The target is a DUF1830 domain-containing protein from Cyanobacteriota: MDLELSYKRYQLDIPRGIWQEFFAQLTDEHRGRLITVKQLDQELGDFNVLCQKPLFSITYDQPDHSNDLMVTVNRFLGTREAVYAHRIVSPQAVSIVTDEDGAIQSCTITDEDYAQTVISFQFQRLSPPGGF

The starting antibody Fv is: VH: QVQLQQSGAELVKPGASVKLSCKASGYTFTSGDMQWVKQRPGQGLEWIGEIDAGNGRINYNQKFKGKATLTVDTSSSTAYMQLSSLTSEDSAVYYCANLLSAKMYWGQGTTLTVSS VL: DVVMTQTPLSLPVSLGDQASISCRSSQSLRRFRLLYLLHWYLQKPGQSPKLLIYKASDRASGVPDRFSGSGSGTDFTLKISRVEAEDLGVYFCSQYLLSTWTFGGGTKLEIK

The two are predicted to dock like this:
């Protein structure tokens, strides 16, 4: 007898060739959603860079420009002003964890020094942007 | 302008191995994902696998694990696919295709004929 | 294990006709919409495939505006408003999902 609820998670690698489009779509879908950004470093340990801040944007610039990924947040939910940006230089890999319906739980970016930046998405039900 | 130039046609005997090449130009090679695709005469397209040119990670179609081996040489902007233990079922046109900025750019194809 | 089913397998037309080609995914691409890449290609005899449409509806550079893509979820359509002789060949859809590229079986656009 299987009484356990099916609460399955998937880890998916995001191909380099779609990072710019992937993060643009992720931003459009999740703007205003609370995120926590954690840095994982083998030597310095784990620490929070941002805790429970509303997502403003995640953008990737391709290698023929800056080759970096920028995570930008607002100070408060409902403001239009970006307050803080976290820059990841020379990202080498991007993976995500989703639930069985494909809803994102976290995004991990590994840089050229093998340090990891983990963006955790707080679960919530948001109204579509631009309600009436 | 993105261009993928594939190696020339190959005629090989069953049981041999072959290494096909795909030389890229017109973009930063390490920013793309190189795909390999098989097309047998009069048939559709069959995905073999992909290799991330920036970090070397590979995903294979399970059907081609053990048959195909994907590599890249970033110094020459060239991707390679080795096919082993060739049989007549491996006779096909093989394409490389680069996933870049959500678009797909195709090489001209390499015809492989496996004949005794 | 996503399967892409194209219909029809053969589409005979007269020049100047409208043409419509369907591609159906075995899984909803809306479910994984942040990850889906749906492409349409044309392969002319003796040539490699050429990209026509990416992200389901965006035309690739140099593709005439008589080509349009639409759809979401499991059902996608390529339309050609007025078929020209240069449009003849085999059309494929493809999609990327779960770290896998999957191709449709193809639709041959040919003269009646």
């Amino acid at each position: 007898m299987d009484l356990e609820l099916s609460y399955k998670r998937y880890q998916l690698d995001i191909p380099r060739g779609i990072w710019q489009e992937f993060f643009a779509q992720l931003t459009d879908e999740h703007r205003g959603r609370l995120i926590t950004v954690k840095q994982l470093d083998q030597e310095l340990g784990d620490f929070n860079v941002l805790c429970q801040k509303p997502l403003f944007s995640i953008t990737y610039d391709q290698p023929d420009h800056s080759n970096d990924l920028m995570v930008t947040v607002n100070r408060f939910l409902g403001t239009r002003e970006a307050v803080y940006a976290h820059r990841i230089v020379s990202p080498q890999a991007v993976s995500i964890v989703t639930d069985e319906d494909g809803a994102i739980q976290s995004c991990t970016i590994t840089d050229e020094d093998y340090a990891q930046t983990v963006i955790s998405f707080q679960f919530q039900r948001l109204s579509p942007p631009g309600g009436f | 302008q993105v261009q993928l130039q594939q190696s020339g046609a190959e005629l090989v005997k069953p049981g041999a191995s072959v290494k096909l090449s795909c030389k890229a130009s017109g973009y930063t090679f390490t920013s793309g994902d190189m795909q390999w695709v098989k097309q047998r005469p009069g048939q559709g397209l069959e995905w073999i696998g992909e290799i991330d040119a920036g970090n070397g990670r590979i995903n294979y179609n399970q059907k081609f694990k053990g048959k195909a081996t994907l590599t890249v040489d970033t110094s020459s902007s060239t991707a390679y696919m080795q096919l082993s233990s060739l049989t007549s079922e491996d006779s096909a046109v093989y394409y490389c295709a680069n996933l870049l900025s959500a678009k797909m750019y195709w090489g001209q194809g390499t015809t492989l004929t496996v004949s005794s | 294990d996503v399967v892409m089913t194209q219909t029809p397998l053969s589409l005979p037309v007269s020049l100047g006709d409208q043409a419509s080609i369907s591609c159906r995914s075995s899984q909803s691409l809306r479910r994984f919409r942040l990850l889906y890449l749906l492409h349409w290609y044309l392969q002319k005899p003796g040539q490699s495939p050429k990209l026509l449409i990416y992200k389901a509806s965006d035309r690739a550079s140099g593709v005439p505006d008589r080509f349009s893509g639409s759809g979401s979820g499991t059902d996608f359509t390529l339309k050609i408003s007025r078929v020209e002789a240069e449009d003849l060949g085999v059309y494929f859809c493809s999609q990327y999902l779960l770290s896998t590229w999957t191709f449709g079986g193809g639709t041959k656009l040919e003269i009646k």

All structures and outcomes here are computed, and none has been confirmed by experiment.

The first variant changes H:Asp52 to Glu and L:Arg33 to His (H: and L: mark the binder's heavy and light chains, target residues have no prefix, and each chain is numbered sequentially). The old residues form salt bridges with Arg16 and Glu29, respectively. Relative to the start, which is the current lead, predicted binding deteriorates sharply. The complex cannot be placed reliably, so contacts offer no explanation.

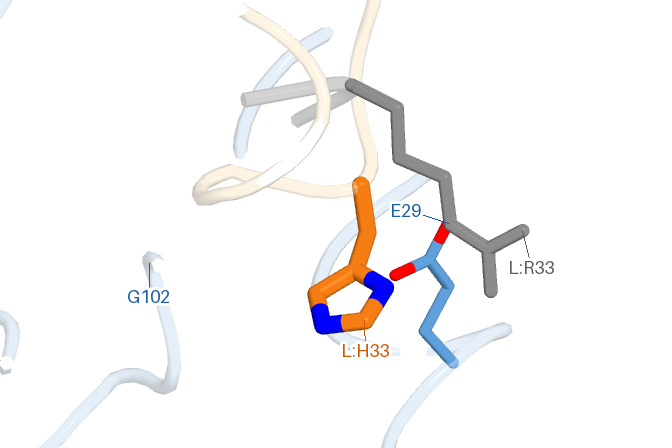
L:Arg33 to His beside Glu29 and Gly102, with the old side chain gray, the new one orange and target residues blue. Only one of the repeated predictions is pictured each time, with dashes for its possible hydrogen bonds; the discussion ignores those that don't recur across predictions.

Next come H:Gly32 to Tyr and L:Lys55 to Asn. The glycine grazes Arg16, and the lysine pairs with Glu21. The prediction flags a possible affinity loss. The tyrosine rests on Gly17, the asparagine has no stable partner, and the binder shifts, costing H:Asp33 its contacts with Pro15 and Arg16. Added bulk beside that target loop may be responsible.

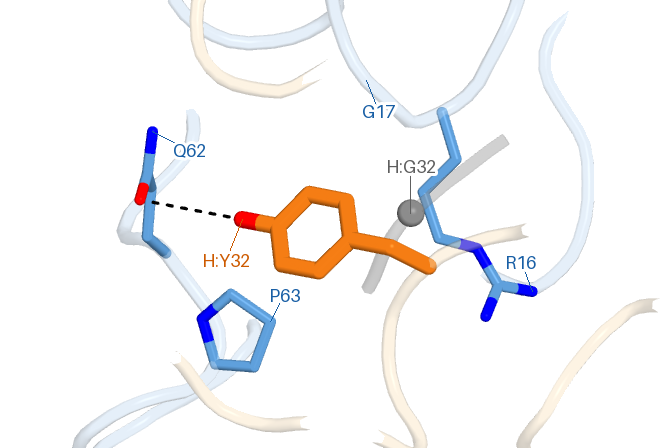
H:Gly32 to Tyr near Arg16, Gly17, Gln62 and Pro63.

Consider H:Asp33 to Glu with L:Leu34 to Arg. The aspartate hydrogen-bonds to the backbone of Arg16 and Gly17, while the leucine lies against Phe22 and Leu26. This variant's predicted affinity probably stays level with the current lead. Glutamate keeps the backbone bonds, but the binder shifts, the arginine leaves the hydrophobic patch and L:Arg33 loses Glu29. A new contact between L:Arg31 and Leu12 may partly compensate.

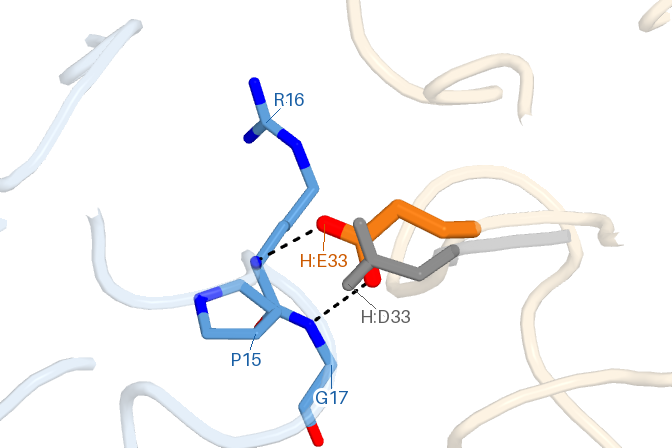
H:Asp33 to Glu beside Pro15, Arg16 and Gly17.

In CDR-H3, take H:Leu100 to Tyr and H:Ser101 to His. The leucine only brushes Gly17, while the serine bonds to the Gly17 backbone and to Gln62. Modelled binding improves, and this becomes the current lead. The tyrosine hydrogen-bonds to Gln62. The histidine keeps the serine's bonds, lies against Gln20 and Glu21, and bonds to Glu21, which loses its salt bridge with L:Lys55. Larger side chains with polar groups seem to suit this polar surface.

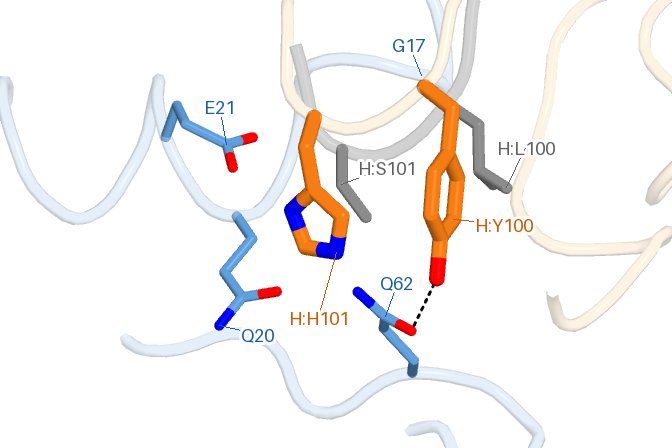
H:Leu100 to Tyr and H:Ser101 to His among Gly17, Gln20, Glu21 and Gln62.

On that background come L:Leu34 to Tyr in CDR-L1 and L:Leu98 to Gly in CDR-L3. The first leucine now touches Phe22 and Gln25, and the second skims Leu12. The prediction flags a possible affinity gain, and both replacements carry forward. The tyrosine adds contacts with Leu26 and Ile96 and hydrogen-bonds to Glu29 and His30, while the glycine hardly reaches Asp13. A ring covering the helix's hydrophobic face, with a hydroxyl for its polar edge, is a plausible reason, though neither replacement is tested alone.

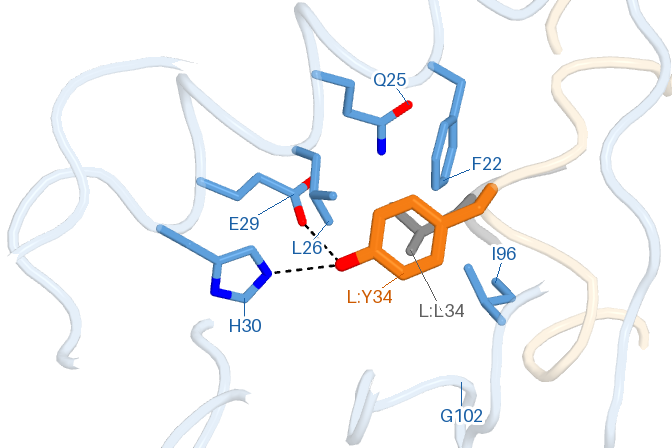
L:Leu34 to Tyr among Phe22, Gln25, Leu26, Glu29, His30 and Ile96.

Now take that same L:Tyr34 to His, together with L:Leu35 to Thr, where the leucine contacts Ile14 and Pro15. Predicted affinity probably sinks far below the current lead. Histidine retains only Phe22 of the tyrosine's partners and bonds to the Gly102 backbone, threonine meets Leu12 and Ile14, and the L:Arg33 salt bridge disappears. The smaller, more polar pair likely covers this hydrophobic region poorly.

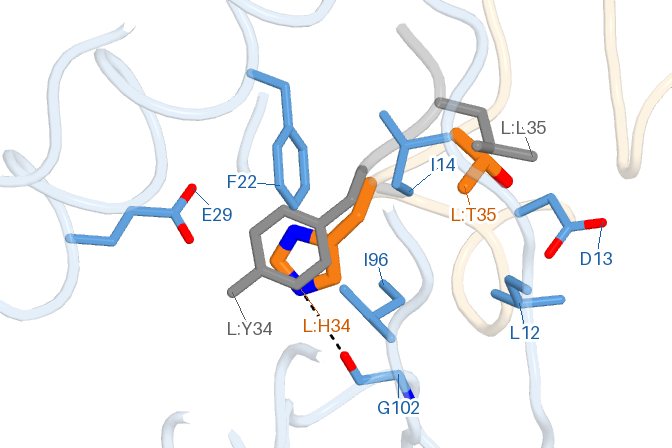
L:Tyr34 to His and L:Leu35 to Thr near Leu12, Ile14, Phe22, Glu29 and Gly102.

Another variant combines H:Ala102 to Ser with L:Arg31 to Phe. The alanine makes a backbone bond with Gly17, and the arginine lies along Tyr10 and Glu100. Against the current lead, computed binding deteriorates greatly. Serine keeps the bond and touches Ile18. Phenylalanine settles on Leu12, which L:Phe32 loses, while L:Tyr34 gives up Glu29 and Ile96. The new ring may disturb its neighbours in CDR-L1.

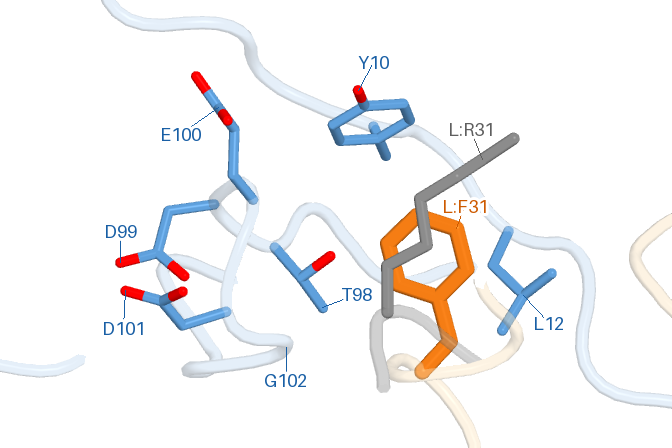
L:Arg31 to Phe near Tyr10, Leu12 and Glu100.

Next are H:Asp52 to Asn and L:Arg33 to Leu. The aspartate pairs with Arg16, while the arginine pairs with Glu29 and touches Gly102 and Pro129. The prediction flags a possible large loss of affinity. Asparagine still hydrogen-bonds to Arg16, but leucine finds no lasting contact, and the binder shifts, loosening H:Asp33. Removing two complementary charges is the likely cause.

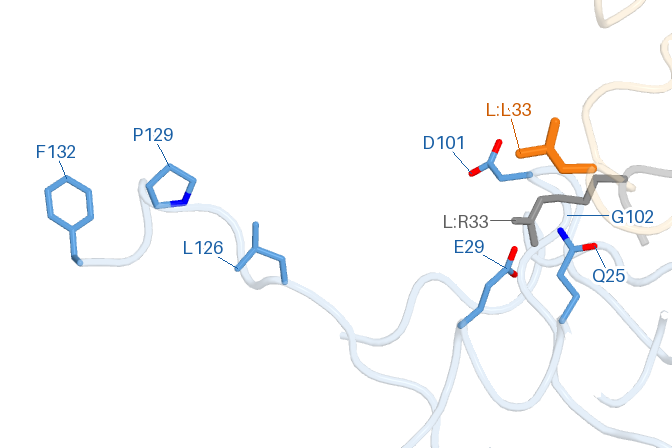
L:Arg33 to Leu near Glu29, Gly102 and Pro129.

Compare L:Arg33 to Lys, again at the partner of Glu29, combined with L:Tyr36 to Phe, where the tyrosine has no consistent contact. Modelled affinity probably stays level, and the current lead is retained. Lysine preserves the salt bridge without Gly102 or Pro129, and phenylalanine remains unengaged. Positive charge appears to matter more here than arginine's shape.

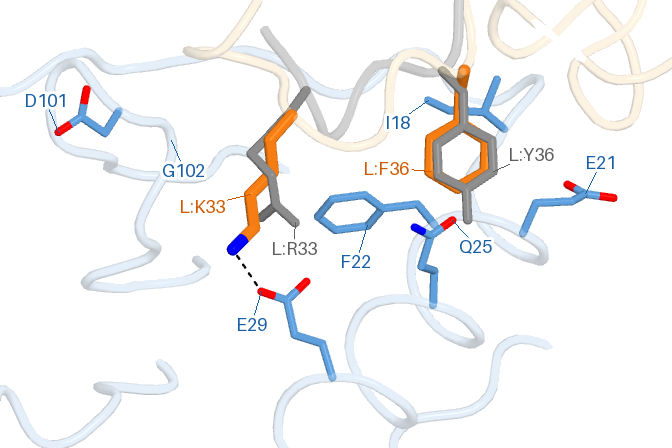
L:Arg33 to Lys and L:Tyr36 to Phe near Glu21, Phe22, Gln25 and Glu29.

Take H:Ser31 to Asp and L:Arg31 to Ser. The old serine lightly touches Arg16, Gly17, Gln62 and Pro63, and the arginine rests on Tyr10 and Glu100. Predicted binding deteriorates relative to the current lead. Aspartate bonds to Tyr60 and meets Pro63, but the new serine only skims the loop around Glu100, and nearby CDR-L1 residues lose contacts. The lost light-chain packing may outweigh the added bond.

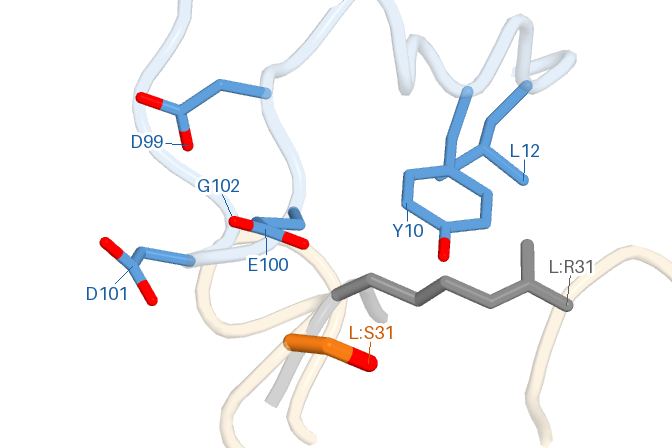
L:Arg31 to Ser near Tyr10, Glu100, Asp101 and Gly102.

The next pair is H:Asn55 to Trp and L:Arg33 to Phe. The asparagine bonds to the Gln92 backbone, and the arginine pairs with Glu29. A possible affinity loss is predicted. Tryptophan spreads over Gln92, Ala93 and Tyr114, while phenylalanine holds only Gly102. Aromatic packing apparently fails to repay the lost hydrogen bond and salt bridge.

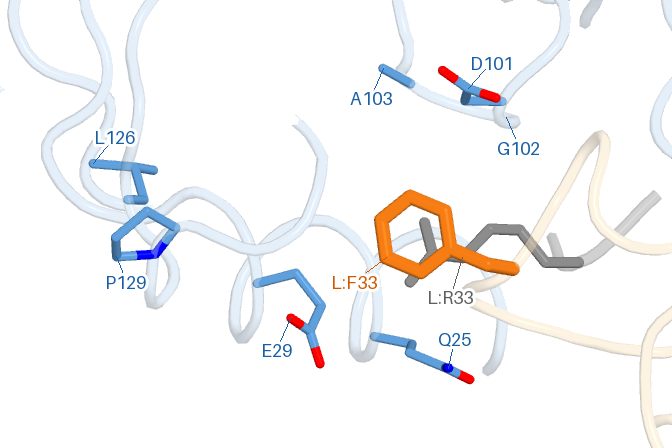
L:Arg33 to Phe near Glu29, Gly102 and Pro129.

Now consider H:Asp33 to Asn with L:Leu29 to Pro. The aspartate grips the loop from Pro15 to Gly17, while the leucine has no regular target partner. Predicted affinity probably rises above the current lead, and both replacements are kept. Asparagine makes the same contacts, proline stays off the target, and H:Arg57 regains a starting salt bridge with Asp13. The contacts do not clearly explain the gain. A neutral amide may be easier to bury, or proline may stiffen CDR-L1.

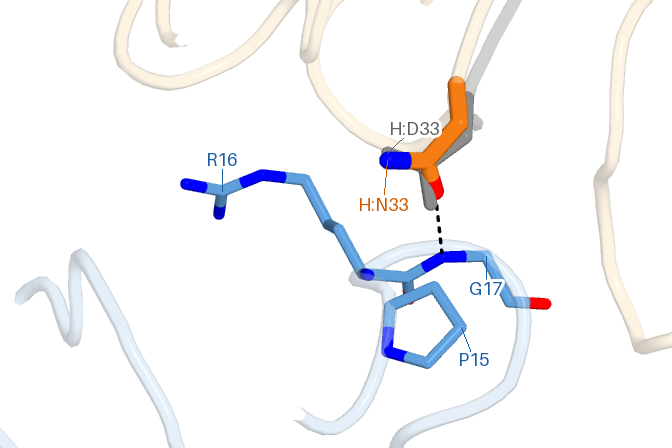
H:Asp33 to Asn beside Pro15, Arg16 and Gly17.

From there come L:Arg30 to Ser and L:Thr100 to Ile. The arginine forms a salt bridge with Asp101, and the threonine makes no persistent contact. Computed binding is essentially unchanged, so the current lead stands. Serine merely brushes Asp101 and Gly102, and isoleucine remains unengaged, suggesting that this salt bridge is dispensable.

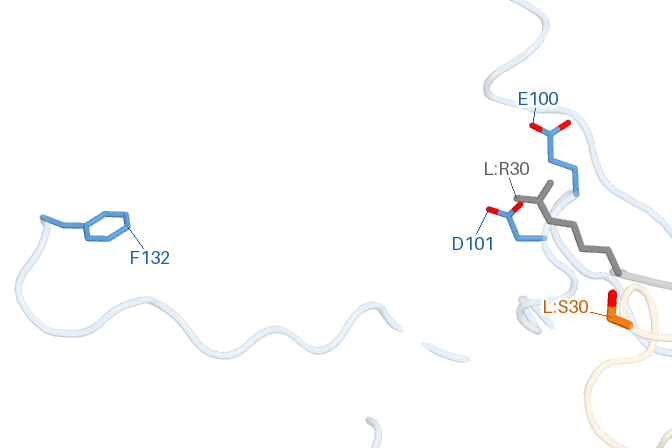
L:Arg30 to Ser near Glu100, Asp101 and Phe132.

H:Asp52 to Tyr and L:Arg33 to Leu return to the partners of Arg16 and Glu29. The prediction flags a possible steep drop in affinity. The binder shifts, with tyrosine lying on Pro15 and leucine just reaching Leu12 and Phe22. Both salt bridges are gone, which likely explains the drop, although their shares cannot be separated.

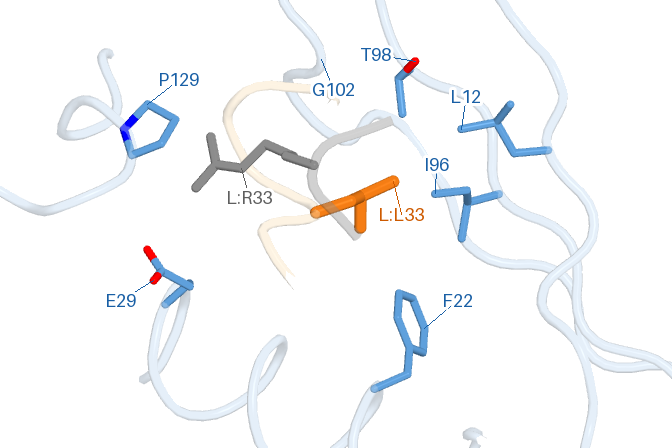
L:Arg33 to Leu near Leu12, Phe22 and Glu29.

Take H:Arg57 to Lys and L:Arg30 to Tyr, where the arginines pair with Asp13 and Asp101, respectively. Expected affinity probably stays level with the current lead. Lysine keeps its salt bridge, and tyrosine simply leans on Asp101, again suggesting that a charge facing Asp101 is optional.

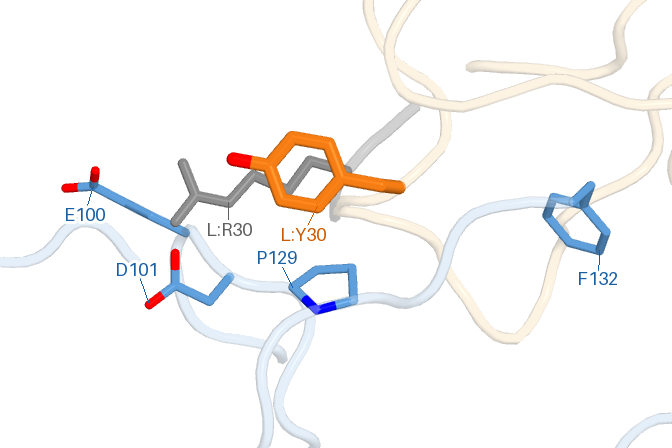
L:Arg30 to Tyr near Glu100, Asp101, Pro129 and Phe132.

The best design overall carries H:Asp33 to Asn, H:Leu100 to Tyr, H:Ser101 to His, L:Leu29 to Pro, L:Leu34 to Tyr and L:Leu98 to Gly. Its interface is modelled with confidence, and it is predicted to bind far better than the start.

Its sequence is: VH: QVQLQQSGAELVKPGASVKLSCKASGYTFTSGNMQWVKQRPGQGLEWIGEIDAGNGRINYNQKFKGKATLTVDTSSSTAYMQLSSLTSEDSAVYYCANLYHAKMYWGQGTTLTVSS VL: DVVMTQTPLSLPVSLGDQASISCRSSQSPRRFRYLYLLHWYLQKPGQSPKLLIYKASDRASGVPDRFSGSGSGTDFTLKISRVEAEDLGVYFCSQYLGSTWTFGGGTKLEIK

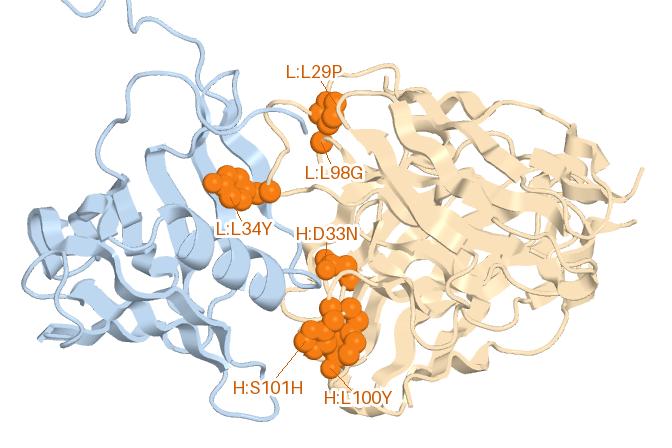
The final complex, with the target pale blue, the binder pale orange and side chains that differ from the start as orange spheres.

For this target, the predictions favor an aspartate at H:52 facing Arg16 and an arginine or lysine at L:33 facing Glu29. They favor hydrogen bonds to the backbone of Arg16 and Gly17, supplied by H:Asn33 and the CDR-H3 backbone. Rings with polar groups also fare well: H:Tyr100 and H:His101 toward Gln62 and Glu21, and L:Tyr34 across Phe22, Leu26 and His30. Arginine is preferred at L:31, near Tyr10, whereas L:30 tolerates variety and H:57 accepts lysine.

The predictions disfavor changing H:Asp52 and L:Arg33 together, adding bulk at H:32 while removing the charge at L:55, and placing smaller polar residues at L:34 and L:35. Because every replacement comes in a pair, each single-position preference remains an inference.